Q: Which surface does the binder cover? The target is a flavodoxin-like domain-containing protein from Candidatus Paceibacterota, or possibly one domain of it.

The target sequence is: MTVSIIYATYSNSTTMASEVLKQALEAAGHAVSMSMAYEATPEMLKPADLVVLASPSWDFNDEEGQPHEDFFAFFEKMPKDVFSGKNCALLGLGDKNYNKFCGAVDVLRNQLEEFGSKITSEPLRLDQYYLNEAQCVEEIKSWAGEIVK

The starting binder, a 94-residue minibinder, is: MSESDRHELRNFRRSLRAAARDAVRQERSYRASGHPDADELRDLIEDIEDFLERLANALENDEDFDDIDAVRARVRDLFRRYMALRIPTGGPIF

A model of the two together, with the target as the first chain:
């Protein structure tokens, strides 16, 4: 299948996690693209069989556990019909020391559901990527097999 | 420098500023308690501040960064050191 990974990052950890996912999906024979939410266009998403949104969780507008702010502009610029009936998956990076562990996933899920997307896999929520890289890599590889079923 | 690269550099600057502010606060606590990592945390703070100057210069003058992959490698190294040295409560999430 054709997979489009749309990501945003503050510290490069989400970029690295997205690269692991891309490599795992490519090793399984899928065609995969990776683009920042900042530069993503409807034309990049229309041909994809699966769209993955990958975001860290950060404090934004006095609320904890928000997605990267690029995702707010992303949904403003995307026509809803790009996402209506589209299969999507969610990858979150966060820190269990905070009250809203990977709260970005919950916000993005709500937005995708409002746009009519199908979220057919459990979201992946990664804890403290820079401290747990080996474990996170294994979780991403396992999850890659789940999202393409 | 492309606009995508400039956008990415702005995000790195923002996150490194947040890490530096937290690292400064924690270094004060480490020094007061005699924590053995206080000097290493101070060295990290200096490296972050030096890199923040380089990011600011690149953004203002459109000059002198290596390609974006070199910037990403530096950012990754700084955050690995920060996460290894910090007490993981009350600080920013990365």
């Amino acid at each position: 299948m054709t997979v489009s990974i749309i990501y945003a990052t503050y510290s490069n950890s989400t970029t690295m996690a997205s690269e692991v996912l891309k490599q795992a999906l490519e090793a399984a024979g899928h065609a995969v693209s990776m683009s920042m939410a900042y530069e993503a266009t409807p034309e990049m998403l229309k041909p994809a069989d699966l769209v993955v949104l990958a975001s860290p969780s950060w404090d934004f507008n006095d609320e904890e556990g928000q997605p990267h702010e690029d995702f707010f502009a992303f949904f403003e610029k995307m026509p809803k019909d790009v996402f209506s009936g589209k299969n999507c998956a969610l990858l979150g990076l966060g820190d269990k020391n905070y009250n809203k562990f990977c709260g970005a996933v919950d916000v993005l899920r709500n937005q995708l559901e409002e746009f009519g997307s199908k979220i057919t896999s459990e979201p992946l929520r990664l804890d403290q990527y820079y401290l747990n890289e080996a474990q996170c890599v294994e979780e991403i590889k396992s999850w890659a097999g789940e999202i393409v079923k | 420098m492309s606009e995508s690269d400039r956008h990415e550099l702005r995000n790195f600057r923002r996150s490194l500023r947040a890490a530096a502010r937290d690292a400064v606060r924690q270094e004060r606590s480490y020094r007061a308690s005699g924590h053995p990592d206080a000097d290493e945390l101070r060295d990290l703070i200096e490296d972050i501040e030096d890199f923040l100057e380089r990011l600011a210069n690149a953004l203002e003058n459109d000059e002198d960064f290596d390609d974006i992959d070199a910037v990403r490698a530096r950012v990754r190294d700084l955050f690995r050191r920060y996460m290894a040295l910090r007490i993981p409560t009350g600080g920013p999430i990365f």

A: It covers a patch of loops and neighbouring helices, including the target's aromatic Tyr10, Trp58, Tyr98 and Tyr130 and acidic Glu39, Glu69, Asp70, Asp95 and Glu133. The binder reaches it with its first helix, third helix and C-terminal loop. All structures and outcomes here are computed, with no affinity measured. Each trial alters the parent sequence, meaning the best binder so far.

Q: If Val75 to Ser, Met83 to Gly and Ile93 to Arg were the only differences from the starting binder, would binding remain the same?

A: No, it is predicted to decrease sharply. In the third helix, Ser75 only grazes the target's Ser11, where valine packed, and Gly83 gives up the target's Tyr130 and Leu131. In the loop, Arg93 trades packing on the target's Gly94, Asp95 and Tyr98 for a salt bridge to its Asp62. Lost nonpolar contact is a plausible cause, though no single replacement can be blamed.

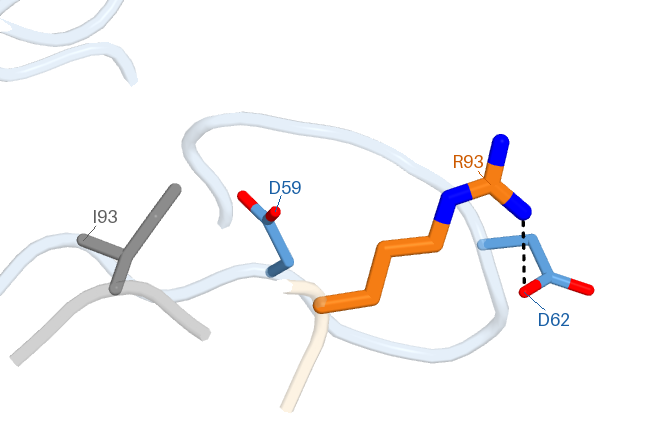
Ile93 to Arg near the target's Asp59 and Asp62, with the old binder laid onto the new pose, the old side chain gray, the new one orange and target residues blue. Throughout, dashed lines are the polar contacts of just the one model drawn; a bond that most other predictions lack is treated as absent in the text.

Q: What is predicted for target engagement with Phe79 to His, Arg80 to Ala and Met83 to Ile?

A: Probably much weaker engagement. All three third-helix positions still touch the target's Tyr130, but Ala80 cannot keep the salt bridge to its Glu133, which the binder's Arg76 picks up. Isoleucine also branches close to the backbone and may fit less well than flexible methionine. These contacts do not clearly explain so large a drop.

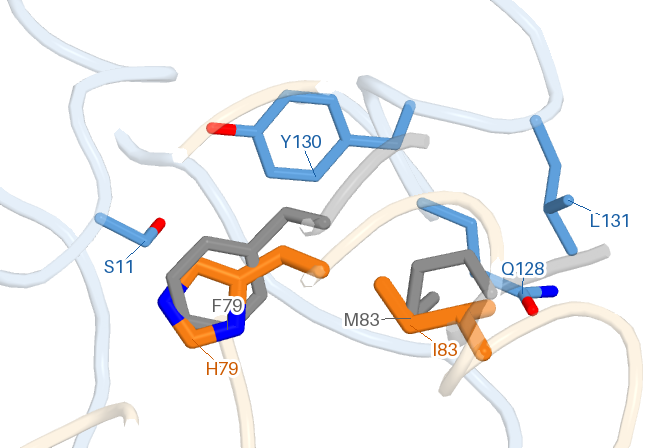
Met83 to Ile and Phe79 to His with the target's Ser11, Gln128, Tyr130 and Leu131.

Q: Does the Gly91 to Lys variant improve binding?

A: No, predicted binding is neither better nor worse. The glycine's backbone hydrogen-bonds to the target's Tyr98, which lysine hardly reaches. That bond seems dispensable in this loop, and the parent sequence stays.

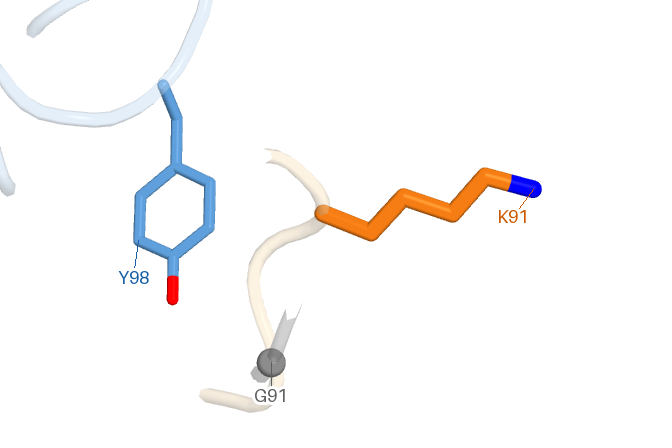
Gly91 to Lys beside the target's Tyr98, with the old binder laid onto the new pose.

Q: With only Arg72 to Leu, Phe79 to Gln and Ile93 to Asn, would binding stay the same?

A: No, it is expected to fall steeply. The original residues pack against the target's Asn12, its Ser11 and Tyr130, and its Tyr98 loop, respectively. The variant cannot be placed reliably on the target, so its contacts are unknown. Making two hydrophobic contact residues polar may contribute.

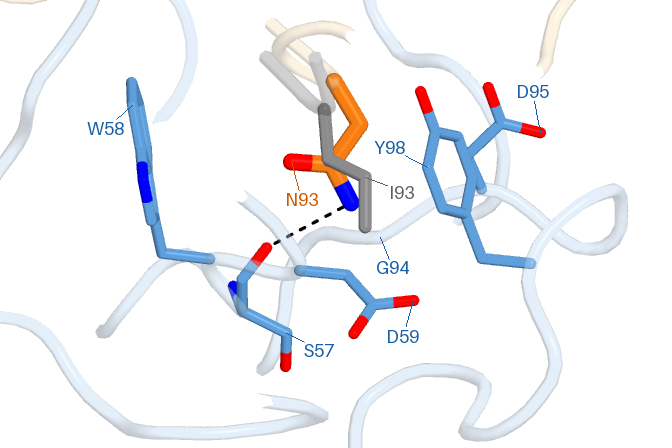
Ile93 to Asn with the target's Trp58, Gly94, Asp95 and Tyr98.

Q: What consequence is predicted for Phe94 to Val?

A: Probably stronger engagement. At the binder's C-terminus, phenylalanine lies against the target's Ser11 and Trp58, whereas valine keeps Ser11 and meets Tyr130 instead. The smaller hydrophobic side chain may let the end of the loop settle more comfortably, even though the binder's Phe12 leaves the target's Tyr10. This variant becomes the parent sequence.

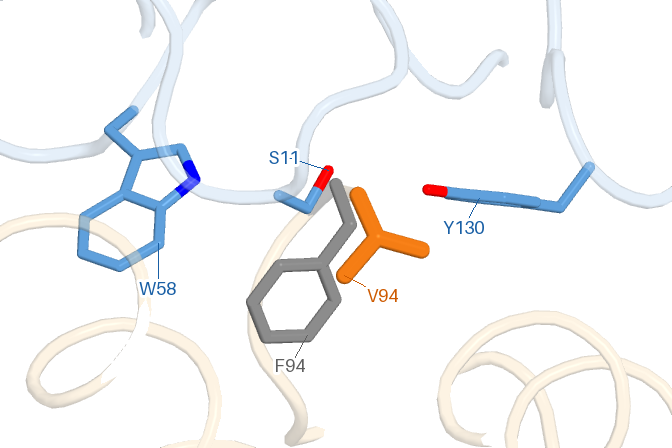
Phe94 to Val among the target's Ser11, Trp58 and Tyr130.

Q: Do Arg76 to Ser, Pro88 to Ser and Thr89 to Pro together represent an improvement?

A: Yes, a predicted improvement. In the third helix, Arg76 rests on the target's Met16 and Tyr130, while the short Ser76 keeps Tyr130 and hydrogen-bonds to both it and the target's Asn12. In the loop, Ser88 loses contact, but Pro89 takes over the packing on the target's Asn97 and Tyr98. The binder's Arg86 and Gly90 backbone also gain hydrogen bonds to Tyr98, so moving the proline may shape the loop better. The credit is shared, and all three replacements join Val94 in the parent sequence.

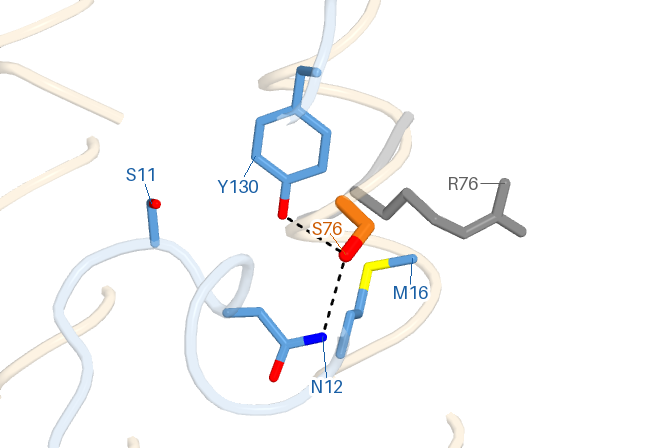
Arg76 to Ser with the target's Ser11, Asn12, Met16 and Tyr130.

Q: If Phe79 to His were the only difference from this parent sequence, would binding remain the same?

A: Yes, it is predicted to stay about the same. Either ring packs on the target's Ser11 and Tyr130, although some first-helix contacts with its Tyr10 and Trp58 slip. This hints that the second trial's drop involved the other replacements, though that parent sequence differed. Phe79 stays.

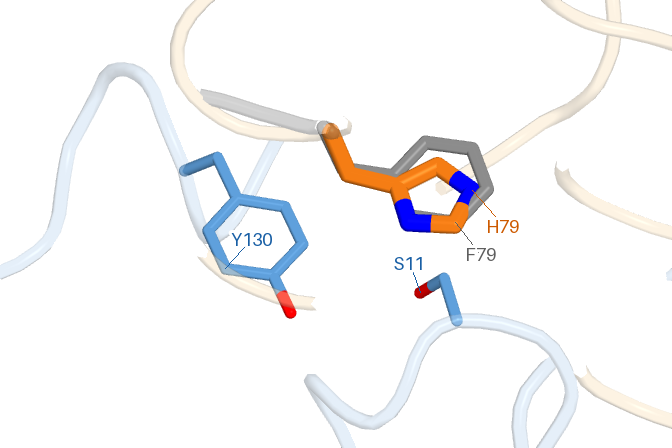
Phe79 to His beside the target's Ser11 and Tyr130.

Q: What is the expected effect of Asp43 to Glu, Arg80 to Lys and Ile93 to Gln?

A: Probably weaker engagement. Position 43, in the second helix, makes no lasting target contact either way, and Lys80 retains the salt bridge to the target's Glu133. Gln93 hydrogen-bonds to the target's backbone at Ser57, Asp95, Lys100 and Cys102, but isoleucine's backbone bond to its Trp58 goes. So do the bonds from the binder's Arg86 to the target's Tyr98 and from Val94 to the target's Ser11. The loop looks most disturbed, but this trial cannot separate the causes.

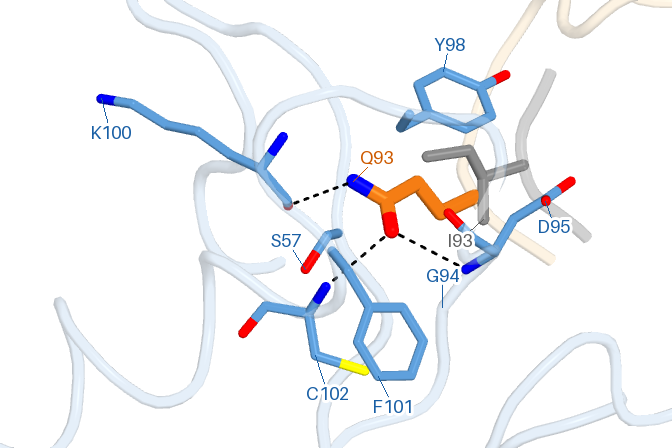
Ile93 to Gln with the target's Ser57, Asp95, Tyr98, Lys100 and Cys102.

Q: Is Arg80 to Lys alone an improvement?

A: No, the prediction is essentially unchanged. Both side chains lie on the target's Tyr130 and pair with its Glu133, so a long, positively charged residue seems sufficient. The parent sequence keeps arginine.

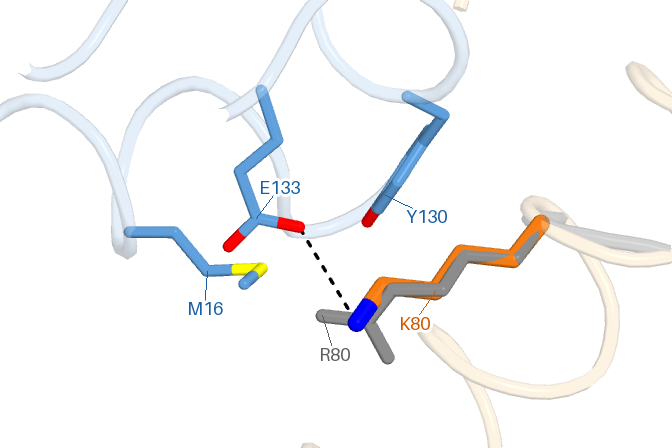
Arg80 to Lys with the target's Met16, Tyr130 and Glu133.

Q: Would binding hold steady with Glu8 to Lys, Phe12 to Leu and Phe79 to Tyr?

A: No, a large decrease is predicted. In the first helix, Lys8 still touches the target's Met36, but Leu12 only brushes its Tyr10 and Asn12, where phenylalanine packed. The binder's Ser15 also loses its hydrogen bond to the backbone of Tyr10. Tyr79 keeps the same partners as phenylalanine. A loosened first helix could be responsible, but the charge reversal and added hydroxyl cannot be excluded.

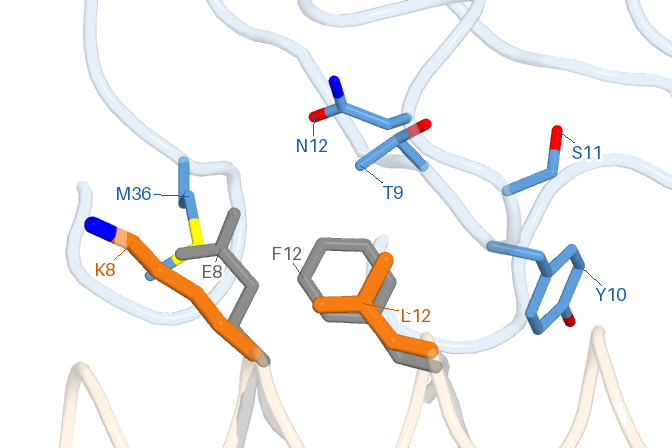
Phe12 to Leu and Glu8 to Lys with the target's Tyr10, Asn12 and Met36.

Q: What do the predictions say about Ile93 to Gln by itself?

A: Probably weaker engagement. Glutamine keeps the packing on the target's Gly94, Asp95 and Tyr98 and bonds to nearby backbone, yet the link to its Trp58 and the binder's Arg86 bond to Tyr98 again disappear. Burying an amide costs it contact with water, which the new bonds may not repay. This replacement could account for the eighth trial's decline.

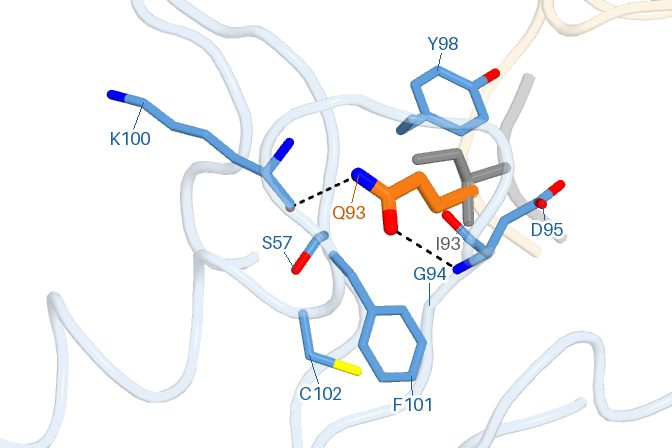
Ile93 to Gln with the target's Ser57, Gly94, Asp95, Tyr98 and Lys100.

Q: Does the Pro92 to Asn variant bind better?

A: No, it is a predicted regression. Proline sits against the target's Trp58, while asparagine touches its Asp59 instead. The binder's Arg86 and Gly90 lose their hydrogen bonds to the target's Tyr98, and Ile93 loses its bond to Trp58. Proline's rigid ring probably holds the surrounding loop in position.

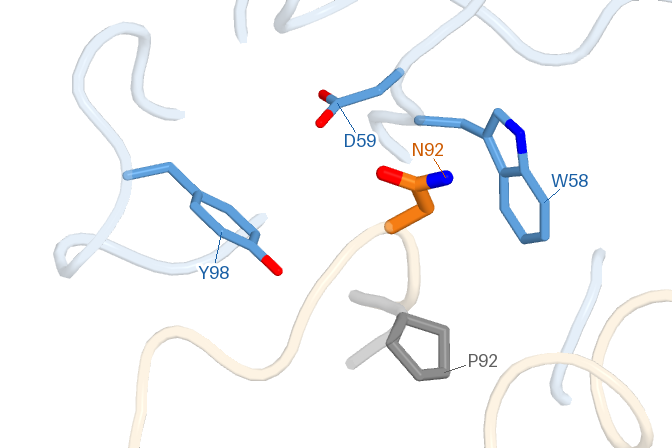
Pro92 to Asn with the target's Trp58, Asp59 and Tyr98.

Q: If Arg72 to Glu, Ser76 to Asn and Arg80 to Asn were the only changes, would binding remain the same?

A: No, the modelled binding decreases greatly. In the parent sequence, these third-helix residues engage the target's Asn12, Tyr130 and Glu133. The variant has no dependable predicted pose, so its contacts cannot be read. Removing two positive charges and adding a negative one may suit this acidic surface poorly.

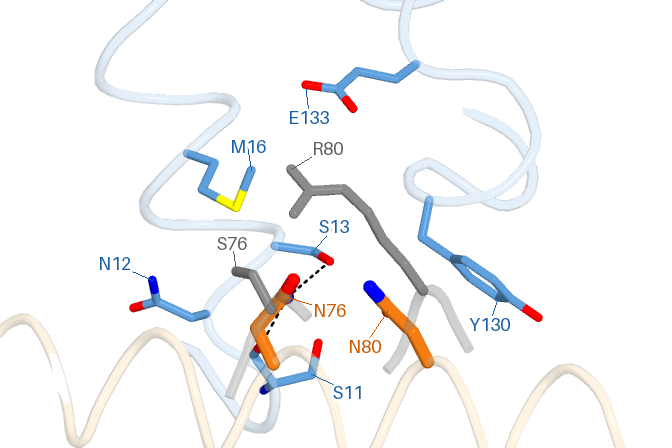
Ser76 to Asn and Arg80 to Asn with the target's Asn12, Tyr130 and Glu133.

Q: What is predicted for Gly91 to Lys, Pro92 to Ala and Ile93 to Gln together?

A: Probably weaker engagement. None of these loop positions keeps a stable contact, giving up the target's Trp58, Gly94, Asp95 and Tyr98. The binder's Pro89 also leaves the target's Asn97, and Val94 leaves its Ser11. The loop appears to detach, though Gln93 is already unfavorable alone and the others' shares are unclear.

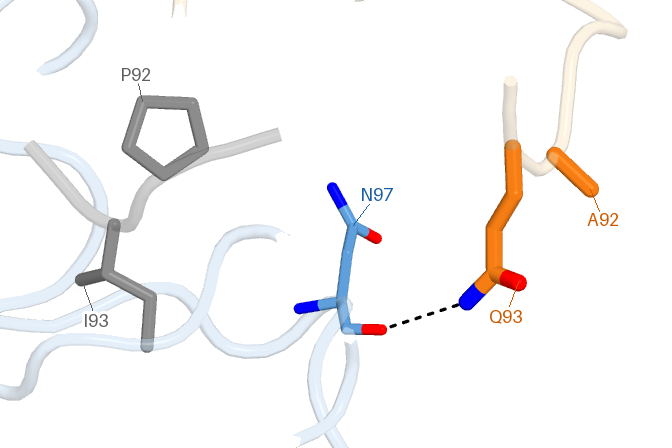
Ile93 to Gln and Pro92 to Ala with the target's Asn97, with the old binder laid onto the new pose.

Q: Does Pro92 to Met represent an improvement?

A: No, a regression is expected. Methionine finds no lasting partner in place of the target's Trp58, and the binder's Val94 loses its backbone bonds to the target's Ser11 and Ser13 and its packing on Tyr130. Since polar and hydrophobic replacements both fare worse, proline's shape seems to be what matters.

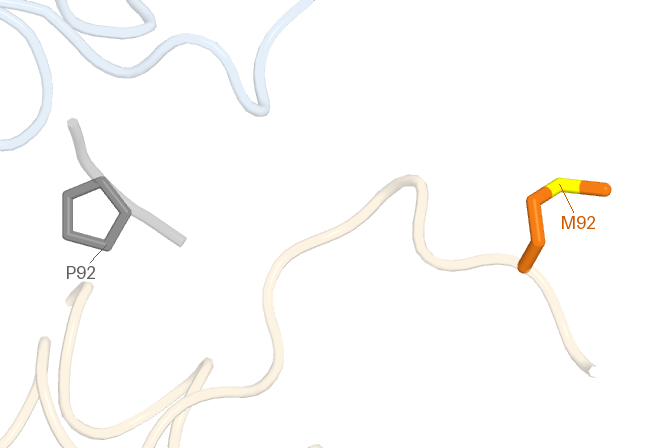
Pro92 to Met, with the old binder laid onto the new pose and no target residue close enough to draw.

Q: With His7 to Tyr as the only difference, would binding be unchanged?

A: No, it is predicted to decrease. Both first-helix residues pack on the target's Tyr38 and Asp70 and hydrogen-bond to Asp70. The binder's Arg14 does leave the target's Trp58, so the larger ring may nudge the helix, but the contacts explain little here.

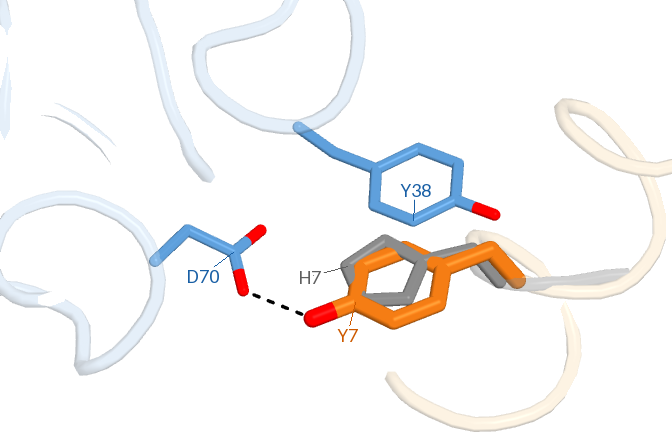
His7 to Tyr with the target's Tyr38 and Asp70.

Q: What consequence is expected from Arg86 to Asn?

A: Probably weaker engagement. Arginine, in the C-terminal loop, forms a salt bridge with the target's Asp95 and a hydrogen bond with its Tyr98. The shorter, neutral asparagine keeps neither, and the binder's Pro89, Gly90 and Ile93 lose contacts too. Arginine appears to tether the loop.

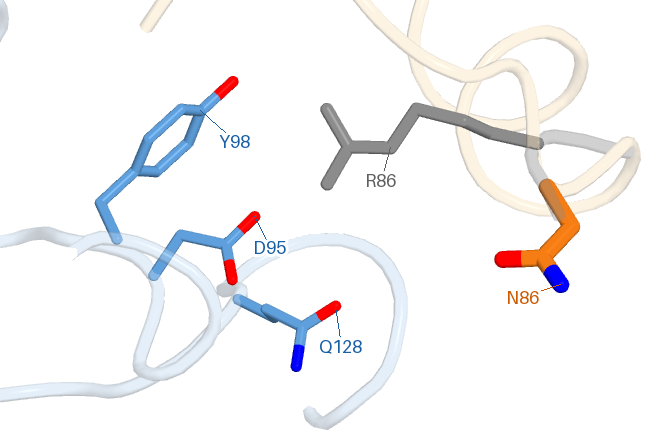
Arg86 to Asn with the target's Asp95, Tyr98 and Gln128.

Q: Which design is best overall?

A: The one from the sixth trial, carrying Arg76 to Ser, Pro88 to Ser, Thr89 to Pro and Phe94 to Val. Its interface is confidently modelled, and it is predicted to bind better than the starting binder.

Its sequence is: MSESDRHELRNFRRSLRAAARDAVRQERSYRASGHPDADELRDLIEDIEDFLERLANALENDEDFDDIDAVRARVSDLFRRYMALRISPGGPIV

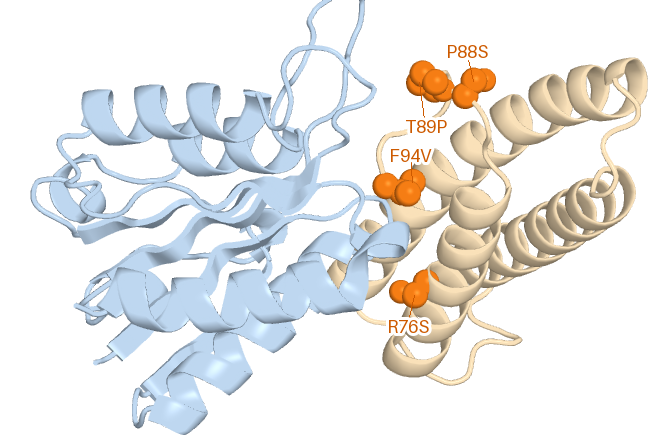
The whole final complex, with the target pale blue, the binder pale orange and side chains that differ from the start as orange spheres.

Q: What does this target want from a binder?

A: The predictions favor a well-shaped loop against the target's Trp58, Asp95 and Tyr98. Single replacements support the binder's long, positive Arg86, rigid Pro92, hydrophobic Ile93 and compact Val94. Pro89 and the small, hydrogen-bonding Ser76 are favored only as part of a group with Ser88.

Along the third helix, the predictions accept phenylalanine or histidine at 79 and arginine or lysine at 80, facing the target's Tyr130 and Glu133. In the first helix, they prefer His7 to tyrosine beside the target's Asp70. Keeping the binder's Phe12, Arg72, Val75 and Met83 looks prudent, though these change only in combinations.

They disfavor replacing the binder's Pro92, shortening and neutralizing Arg86, or stripping several packing or positively charged side chains at once. They also disfavor a polar residue at 93, even one that adds hydrogen bonds.